# Designing a nanobody against HxsD

The target is the His-Xaa-Ser system protein HxsD from Xanthomonadales.

Target sequence: MAPIRLSMDAGFFSAEVIARTAHRYTDHFFVELTSSDDVHVVTLTPKRDEVDSTSIEGRFRNDALDERLRERIRAETADLQVSLVQSALRQAMPTGPES

Starting nanobody, numbered sequentially rather than by an antibody scheme: QVQLVESGGGLVQAGGSLRLSCAASGRTNVILQVGWFRQAPGKEREIVGAIEWAIDRTYYADSVRGRVTISRDYAQNTVYLQMNSLKPEDTAVYYCAASRSIFGLGRLRESNVDYWGQGTQVTVSS

Structure prediction before any mutation:
Amino acid sequence: MAPIRLSMDAGFFSAEVIARTAHRYTDHFFVELTSSDDVHVVTLTPKRDEVDSTSIEGRFRNDALDERLRERIRAETADLQVSLVQSALRQAMPTGPES
Amino acid sequence: QVQLVESGGGLVQAGGSLRLSCAASGRTNVILQVGWFRQAPGKEREIVGAIEWAIDRTYYADSVRGRVTISRDYAQNTVYLQMNSLKPEDTAVYYCAASRSIFGLGRLRESNVDYWGQGTQVTVSS
Repeated sequence: MAPIRLSMDAGFFSAEVIARTAHRYTDHFFVELTSSDDVHVVTLTPKRDEVDSTSIEGRFRNDALDERLRERIRAETADLQVSLVQSALRQAMPTGPES
Repeated sequence: QVQLVESGGGLVQAGGSLRLSCAASGRTNVILQVGWFRQAPGKEREIVGAIEWAIDRTYYADSVRGRVTISRDYAQNTVYLQMNSLKPEDTAVYYCAASRSIFGLGRLRESNVDYWGQGTQVTVSS
């Protein structure tokens, strides 16, 4: 089986994003990932001849963008949660009607 | 450069428990797996288990399965090896190991280790 080799920019994609992306492919591919300061190298080798590997590079890159967006949302949501708690602490909890 | 510092080794009675810690420092953002190896006197170094950094997937050697647990503290960049029901044959030097690579289902092999700790002695008395 001919491997498909992808180089992903490490300045744009974290190693964790690429690792999460690569794990989506383990059902049908042998996955190898090596991380460095400049690039993450991903190698996808079809497990069987009937595995469709056409367009897999494009699909992988799109999935990596999706995982990167999810990473940013997780980080931004965590910041908002901290900010909302801090705002509530600055203002006393209202003594209001029964809930 | 990545530095790994183990702690928590020592003498323990058979049947007891011990938790080893491996603190990682330096350029840890390139690390994809962290694991534990051990080397008993007169034997080759063998894997105990490993954790894949991104998704917390763990793997354990058959010889220790059911008795050890590997976990991670994200805030402190620390990996733990909890060992329970210790036996005299668990006596060994335990090494923390880190890799910038993942192969297949996250198995860590000695040939793929990029950074080693200095090792910590665990001795299990009868």

Every structure and binding outcome here is a computed prediction, with no experimental measurement behind it.

## The three CDR loops

Q: What does V30Q/E52H/F103N do to the starting nanobody?

A: The variant is a poorer predicted binder. Originally, Val30 rests on the target's Ser36, Glu52 hydrogen-bonds to its His23, and Phe103 lies against its Glu32. The variant cannot be placed reliably on the target, so the three effects cannot be untangled.

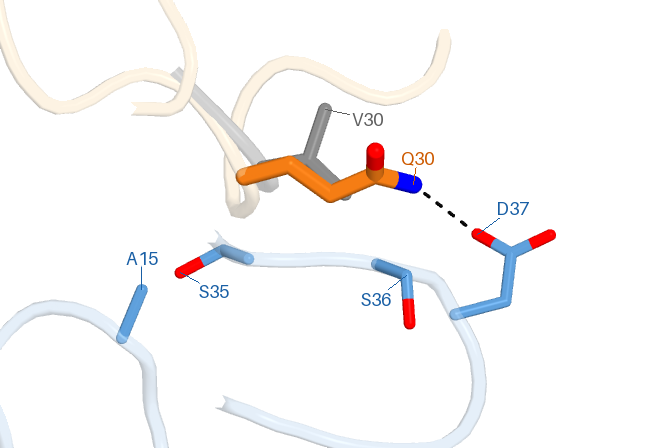
V30Q beside target Ser35, Ser36 and Asp37, with the old side chain gray, the new one orange and the target's residues blue. These views use one predicted model apiece and draw its polar contacts as dashes; the text goes by what most predictions agree on, which may be fewer bonds.

Q: How does L32Y/R100N/S101R compare?

A: It is expected to reduce affinity, despite added contacts. In CDR1, Tyr32 reaches beyond leucine's partners, target Leu33 and Ser35, to touch a nearby helix and hydrogen-bond with Ser35 and His40. In CDR3, Asn100 keeps arginine's bonds to target Ser35, while Arg101 touches target Thr34 without serine's hydrogen bond. That lost bond may matter, but the contacts give no clear explanation.

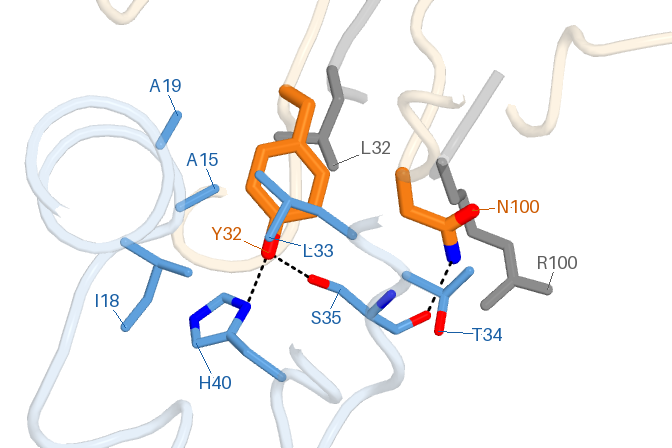
L32Y and R100N near target Ala15, Ala19, Leu33, Ser35 and His40.

Q: What about V30N/I102M?

A: The predicted effect is positive, and this becomes the current lead. Where Val30 only leaned on target Ser36, Asn30 also contacts Ser35 and hydrogen-bonds to Ser35 and Asp37. Met102 keeps the backbone bond to target Leu33 but loses isoleucine's packing there. An amide plausibly suits this polar spot, though neither substitution is tested alone.

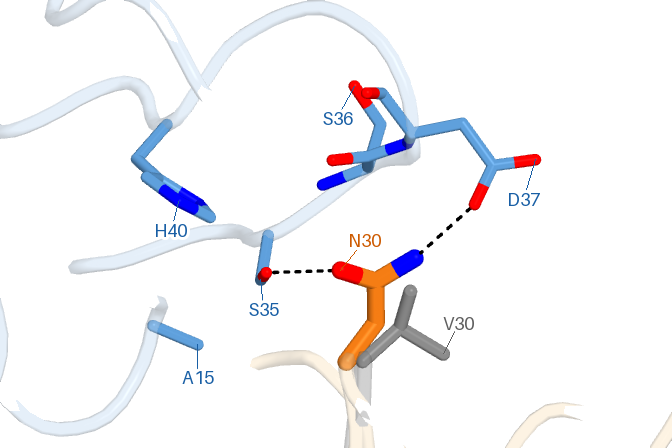
V30N beside target Ser35, Ser36 and Asp37.

Q: What happens with E52L/S101G?

A: This variant is inferior by the score. The binder gives up two hydrogen bonds, from Glu52 to target His23 and from Ser101 to target Thr34. Leu52 finds no lasting partner and Gly101 only grazes the strand, so the likely problem is that nothing replaces those bonds.

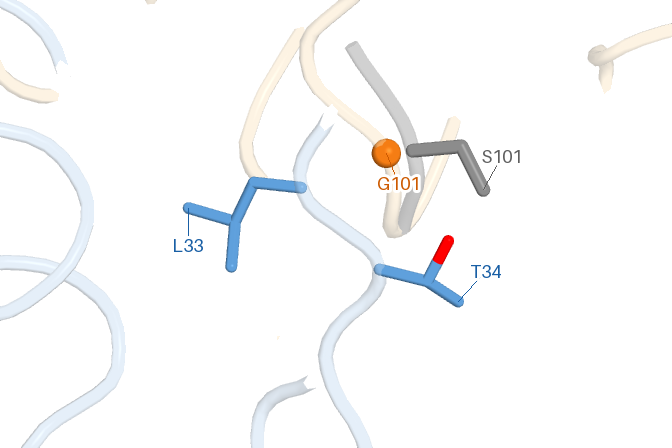
S101G next to target Leu33 and Thr34.

## CDR3 and the target's strand edge

Q: What does G104W do?

A: Predicted affinity is about the same, so the current lead stays. Trp104 preserves glycine's backbone bond to target Val31 and lays its ring against His23, Thr26 and Val31. Meanwhile, binder Leu105 gains contact with target Phe30, and binder Ile55 loses target Arg20. There appears to be room for bulk at 104, but no net reward.

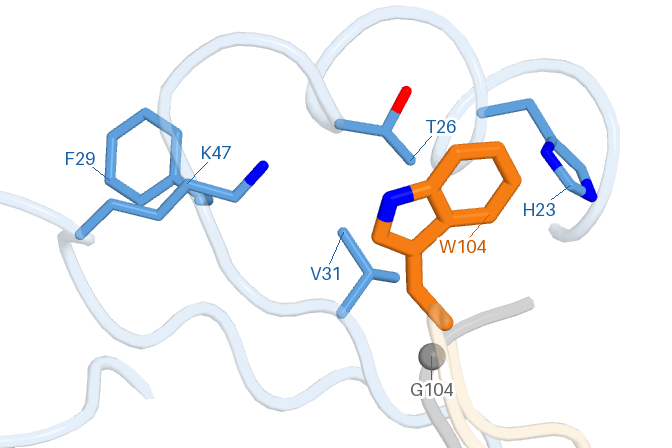
G104W among target His23, Thr26 and Val31.

Q: And L105N, one position further along?

A: It is expected to enhance affinity, and becomes the current lead. Neither Leu105 nor Asn105 holds a steady contact with the target. Elsewhere, binder Met102 now settles against target Ala19 and His23, although Gly104 loses its backbone bond to target Val31. The benefit is presumably indirect, perhaps through a change in how CDR3 sits.

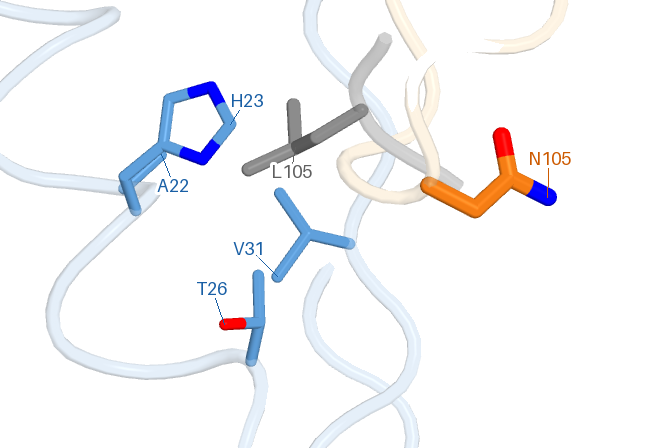
L105N with target His23, Thr26 and Val31.

Q: How does N29S/G104S/N112E fare?

A: The predicted effect is neutral, and the substitutions are not kept. Ser104 restores the backbone bond to target Val31, adds another to that residue's backbone, and contacts Thr26. Binder position 29 barely reaches the target with either side chain, and 112 has no steady contact. Met102 loses its packing on target Ala19, which may offset the gains.

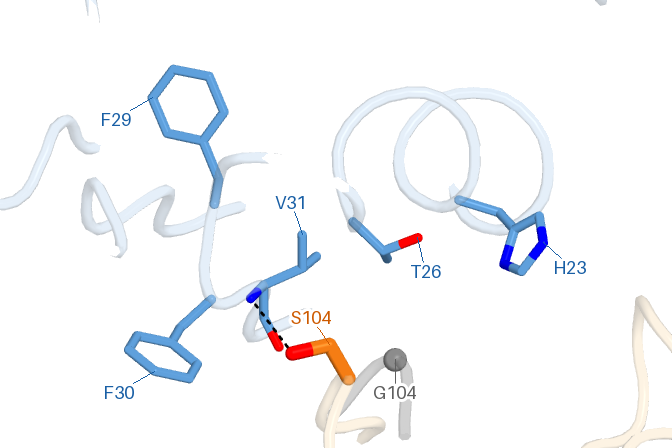
G104S beside target Thr26 and Val31.

Q: What does F103R do by itself?

A: It is about equal by the score, leaving the current lead in place. Phe103 lies against target Glu32, so arginine might offer a charge pair, but here it only brushes Val31. Binder Gly104 regains its backbone bond to Val31. The aromatic ring seems dispensable.

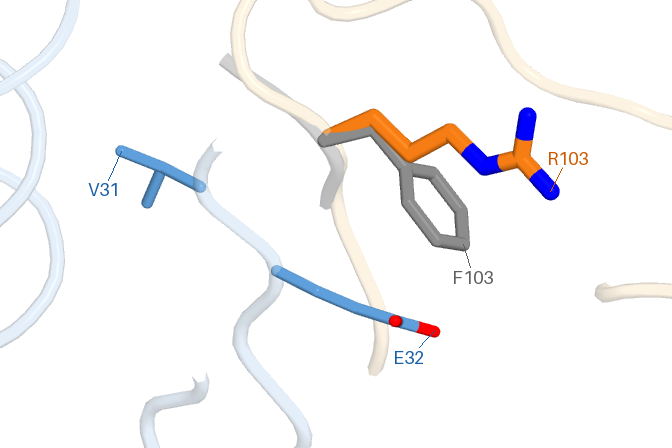
F103R near target Val31 and Glu32.

## CDR2's helix contacts and the strand around Ser35

Q: What comes of E52P/A54P/R100L/F103T?

A: The result is a much poorer predicted binder. In CDR2, Pro52 drops the hydrogen bond to target His23, and Pro54 touches target Arg20 but loses alanine's backbone bond to it and its contact with Glu16. Leu100 stays bonded to target Ser35, while Thr103 scarcely reaches Glu32. Proline restricts backbone shape, so two close together may distort CDR2, though the other substitutions could share the blame.

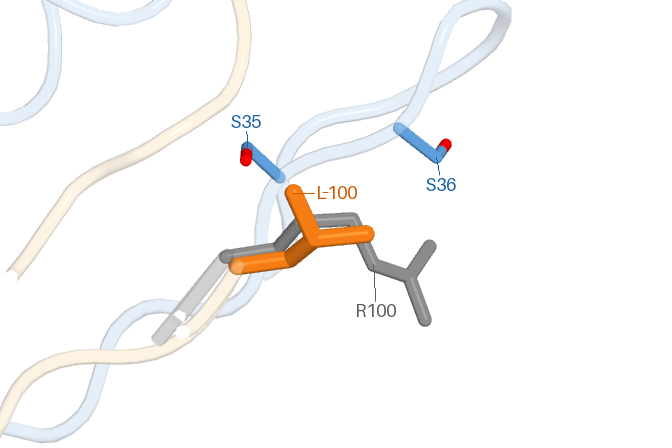
R100L beside target Ser35 and Ser36.

Q: How about N29S/N30L/F103R/G104S?

A: This variant is superior by the score, and all four substitutions pass into the current lead. Leu30 trades asparagine's side-chain hydrogen bonds for packing across target Ser35, Ser36 and Asp37, plus a backbone bond to Ser35. Ser29 remains marginal, Arg103 lies against target Glu32, and Ser104 bonds to the backbone of target Val31. Binder Arg100 also gains bonds to Ser35. The other three substitutions appeared in neutral variants, which points toward Leu30, but the gain may need the combination.

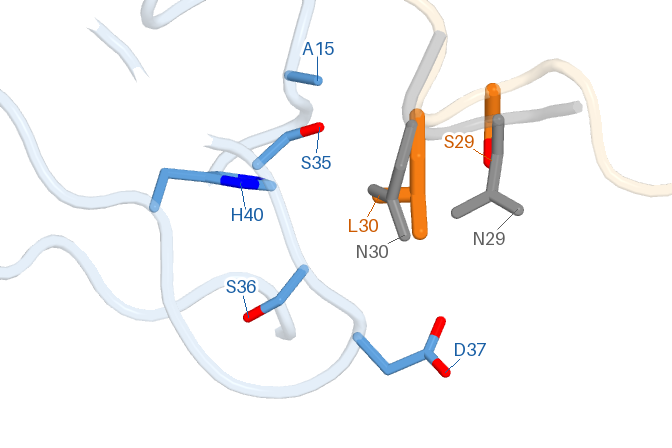
N30L and N29S near target Ala15, Ser35, Ser36 and Asp37.

Q: What is the effect of M102R?

A: It is expected to reduce affinity sharply. Met102 sits against target His23 and Leu33 while bonding to the Leu33 backbone, and with arginine no dependable binding arrangement emerges. This single substitution suggests that the largely nonpolar space between helix and strand copes badly with a long, charged side chain.

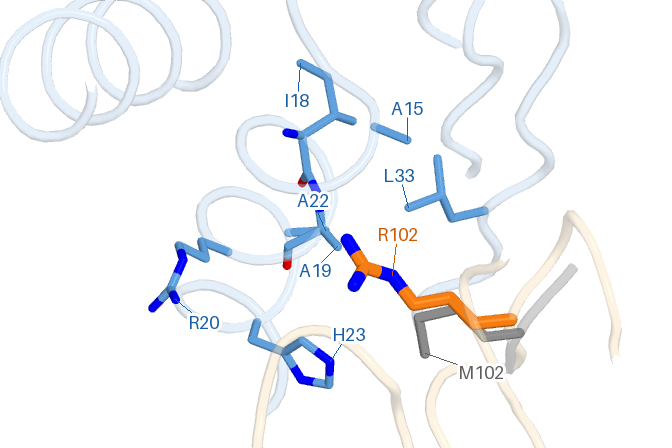
M102R laid onto the earlier design's pose, among target Ala19, His23 and Leu33.

Q: Where does L30H/L32M/S101W land?

A: Its predicted effect is strongly negative. His30 still touches target Ser35 and Ser36, but loses leucine's backbone bond to Ser35 and its contact with Asp37. Met32 keeps the same partners as leucine, and Trp101 swaps the hydrogen bond to target Thr34 for packing on Glu32 and Thr34. Binder Arg100 also sheds some of its bonds to Ser35, so a looser hold on that residue is one plausible cause.

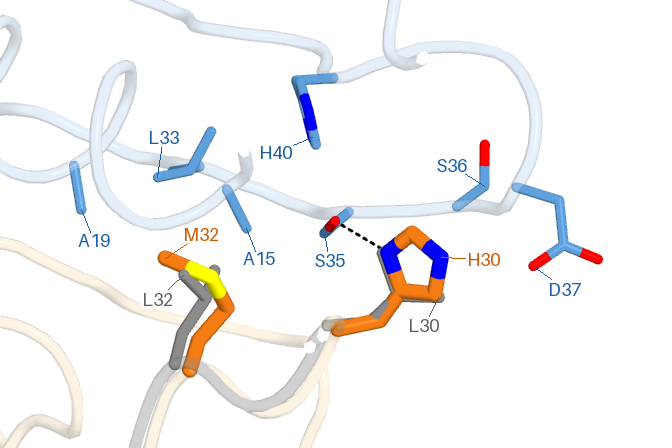
L30H and L32M near target Leu33, Ser35, Ser36 and Asp37.

Q: What follows from R27Y/M102N?

A: The variant is far inferior by the score, and the nanobody binds in a different modelled position. CDR1's Arg27 had formed a salt bridge with target Asp37, whereas Tyr27 meets Asp9 and Asp38. Asn102 leaves target His23 and Leu33 for a backbone bond with Arg5. Removing a charge pair and a nonpolar anchor together probably undermines the original arrangement.

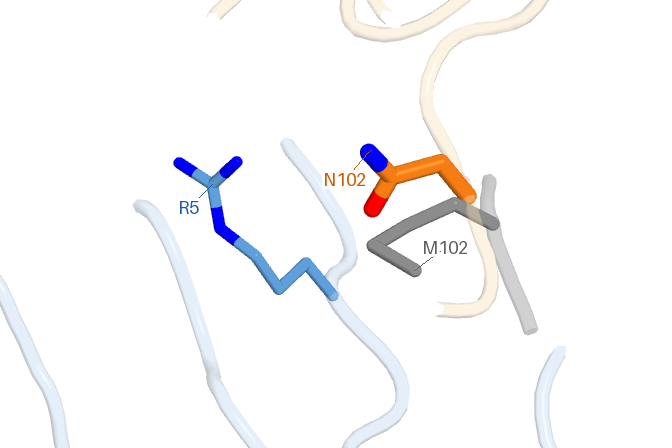
M102N near target Arg5, with the old binder laid onto the new pose.

## The His23 helix and its neighboring strand

Q: What does I55V change?

A: Predicted affinity is essentially unchanged, and the current lead keeps isoleucine. Both side chains rest on target His23 from CDR2, so the carbon that valine lacks appears to contribute little.

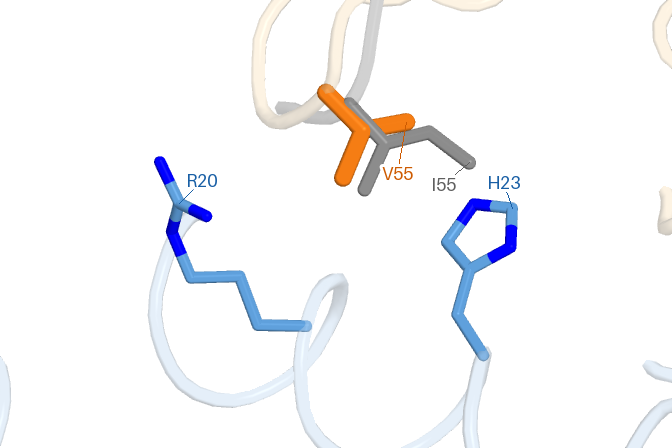
I55V beside target Arg20 and His23.

Q: How does E52I/I55L/S101F perform?

A: It is a better predicted binder and takes over as the current lead. Ile52 gives up the hydrogen bond to target His23, but Leu55 now spans both Arg20 and His23. Phe101 replaces serine's bond to target Thr34 with packing on Glu32. Binder Arg57 also reaches His23, and framework Tyr74 hydrogen-bonds to target Glu16, although binder Arg72 comes close to the like-charged Arg20. E52L/S101G lost the same two side-chain bonds; here, new contacts plausibly repay the loss.

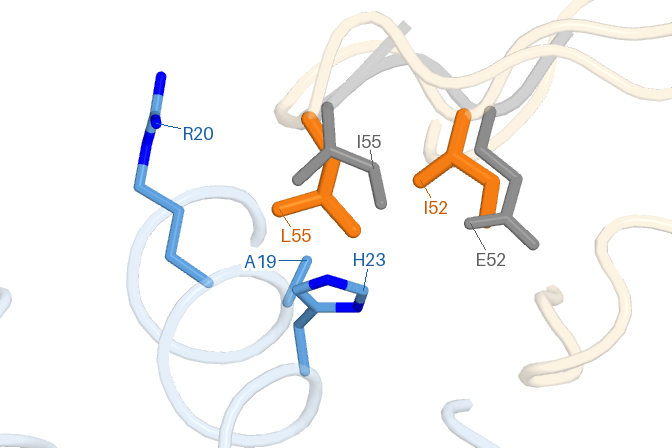
I55L and E52I near target Ala19, Arg20 and His23.

Q: What about L55K/F101V?

A: The predicted effect is strongly negative. Lys55 keeps contact with target His23 but loses Arg20, whose positive charge may repel it. The smaller Val101 touches target Thr34 instead of Glu32. Target Glu16 also loses its contact with binder Ala54 and its bond to Tyr74, suggesting a weaker grip on the helix.

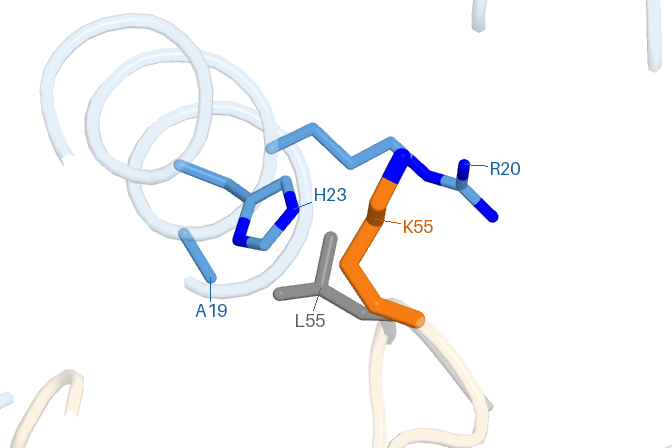
L55K with target Ala19, Arg20 and His23.

Q: How does L30R/R103K/S104T compare?

A: It is expected to reduce affinity. Arg30 bonds to the backbone of target Ser36 and Asp37 but loses leucine's bond to Ser35. Lys103 touches target Glu32 without the salt bridge that Arg103 makes in the current lead, while Thr104 retains serine's bonds to target Val31. Binder Tyr74 also lets go of target Glu16. The losses appear to outweigh the additions.

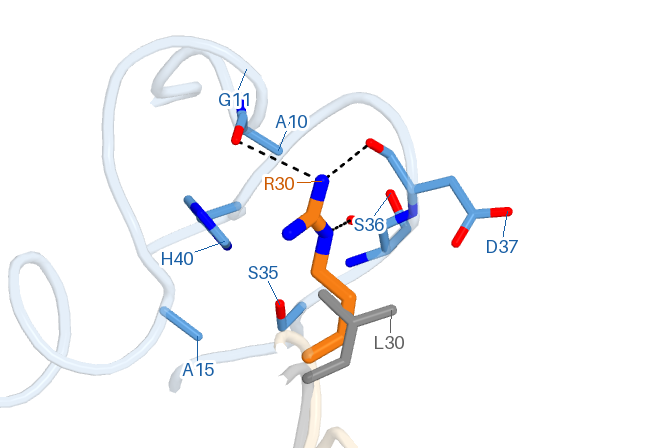
L30R beside target Ser35, Ser36 and Asp37.

Q: What does R27K/W53D/R100P/R103N do?

A: It gives a far poorer predicted binder, with no trustworthy placement on the target. In the current lead, Arg27 and Arg103 form salt bridges with target Asp37 and Glu32, Trp53 packs against and hydrogen-bonds to Glu16, and Arg100 bonds to Ser35 through its backbone. Asp53 could repel Glu16, Pro100 has no backbone NH to donate, and Asn103 has no charge. Any of these might contribute.

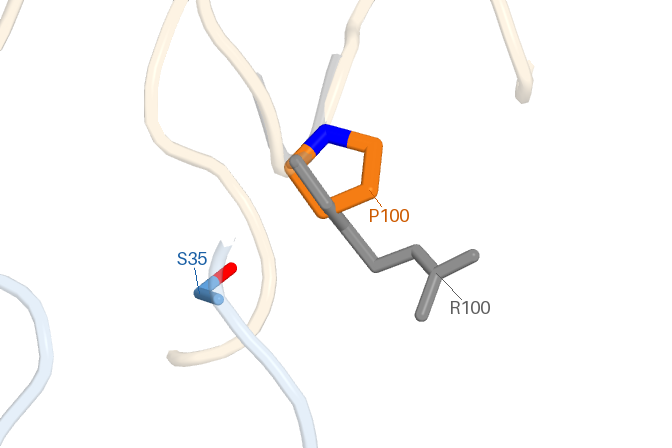
R100P laid onto the earlier design's pose, beside target Ser35.

## What the predictions favor on HxsD

The best design is the E52I/I55L/S101F variant, which also carries N29S/V30L/I102M/F103R/G104S/L105N relative to the start. It is a far better predicted binder than the starting nanobody, with a confidently modelled interface.

Final sequence: QVQLVESGGGLVQAGGSLRLSCAASGRTSLILQVGWFRQAPGKEREIVGAIIWALDRTYYADSVRGRVTISRDYAQNTVYLQMNSLKPEDTAVYYCAASRFMRSNGRLRESNVDYWGQGTQVTVSS

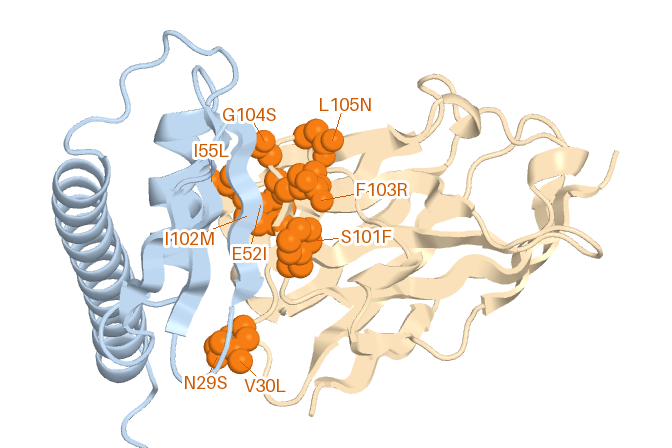
The whole final complex, with the target pale blue, the binder pale orange and side chains that differ from the start as orange spheres.

The predictions favor a CDR3 that runs along the target's strand, with binder positions 100, 102 and 104 making backbone bonds to Ser35, Leu33 and Val31. Position 102 suits a nonpolar side chain such as methionine, which lies against target Ala19 and Leu33. Position 104 is more tolerant, with serine offering an extra hydrogen bond. Phe101 and Arg103 meet target Glu32 through packing and a salt bridge, and polar Asn105 is preferred to leucine despite having no steady contact.

In CDR1, the favored arrangement has Arg27 paired with target Asp37, and leucines at 30 and 32 packed around target Ser35. On the helix, binder Trp53, Ala54 and Tyr74 surround Glu16, while nonpolar Leu55 covers Arg20 and His23.

The clearest thing to avoid is arginine at binder position 102. Evidence from combined substitutions also argues against asparagine there, lysine at 55, prolines in CDR2 or at 100, and giving up the salt bridges. Extra contacts alone do not reliably raise predicted affinity; the favored designs hold the helix and the strand together.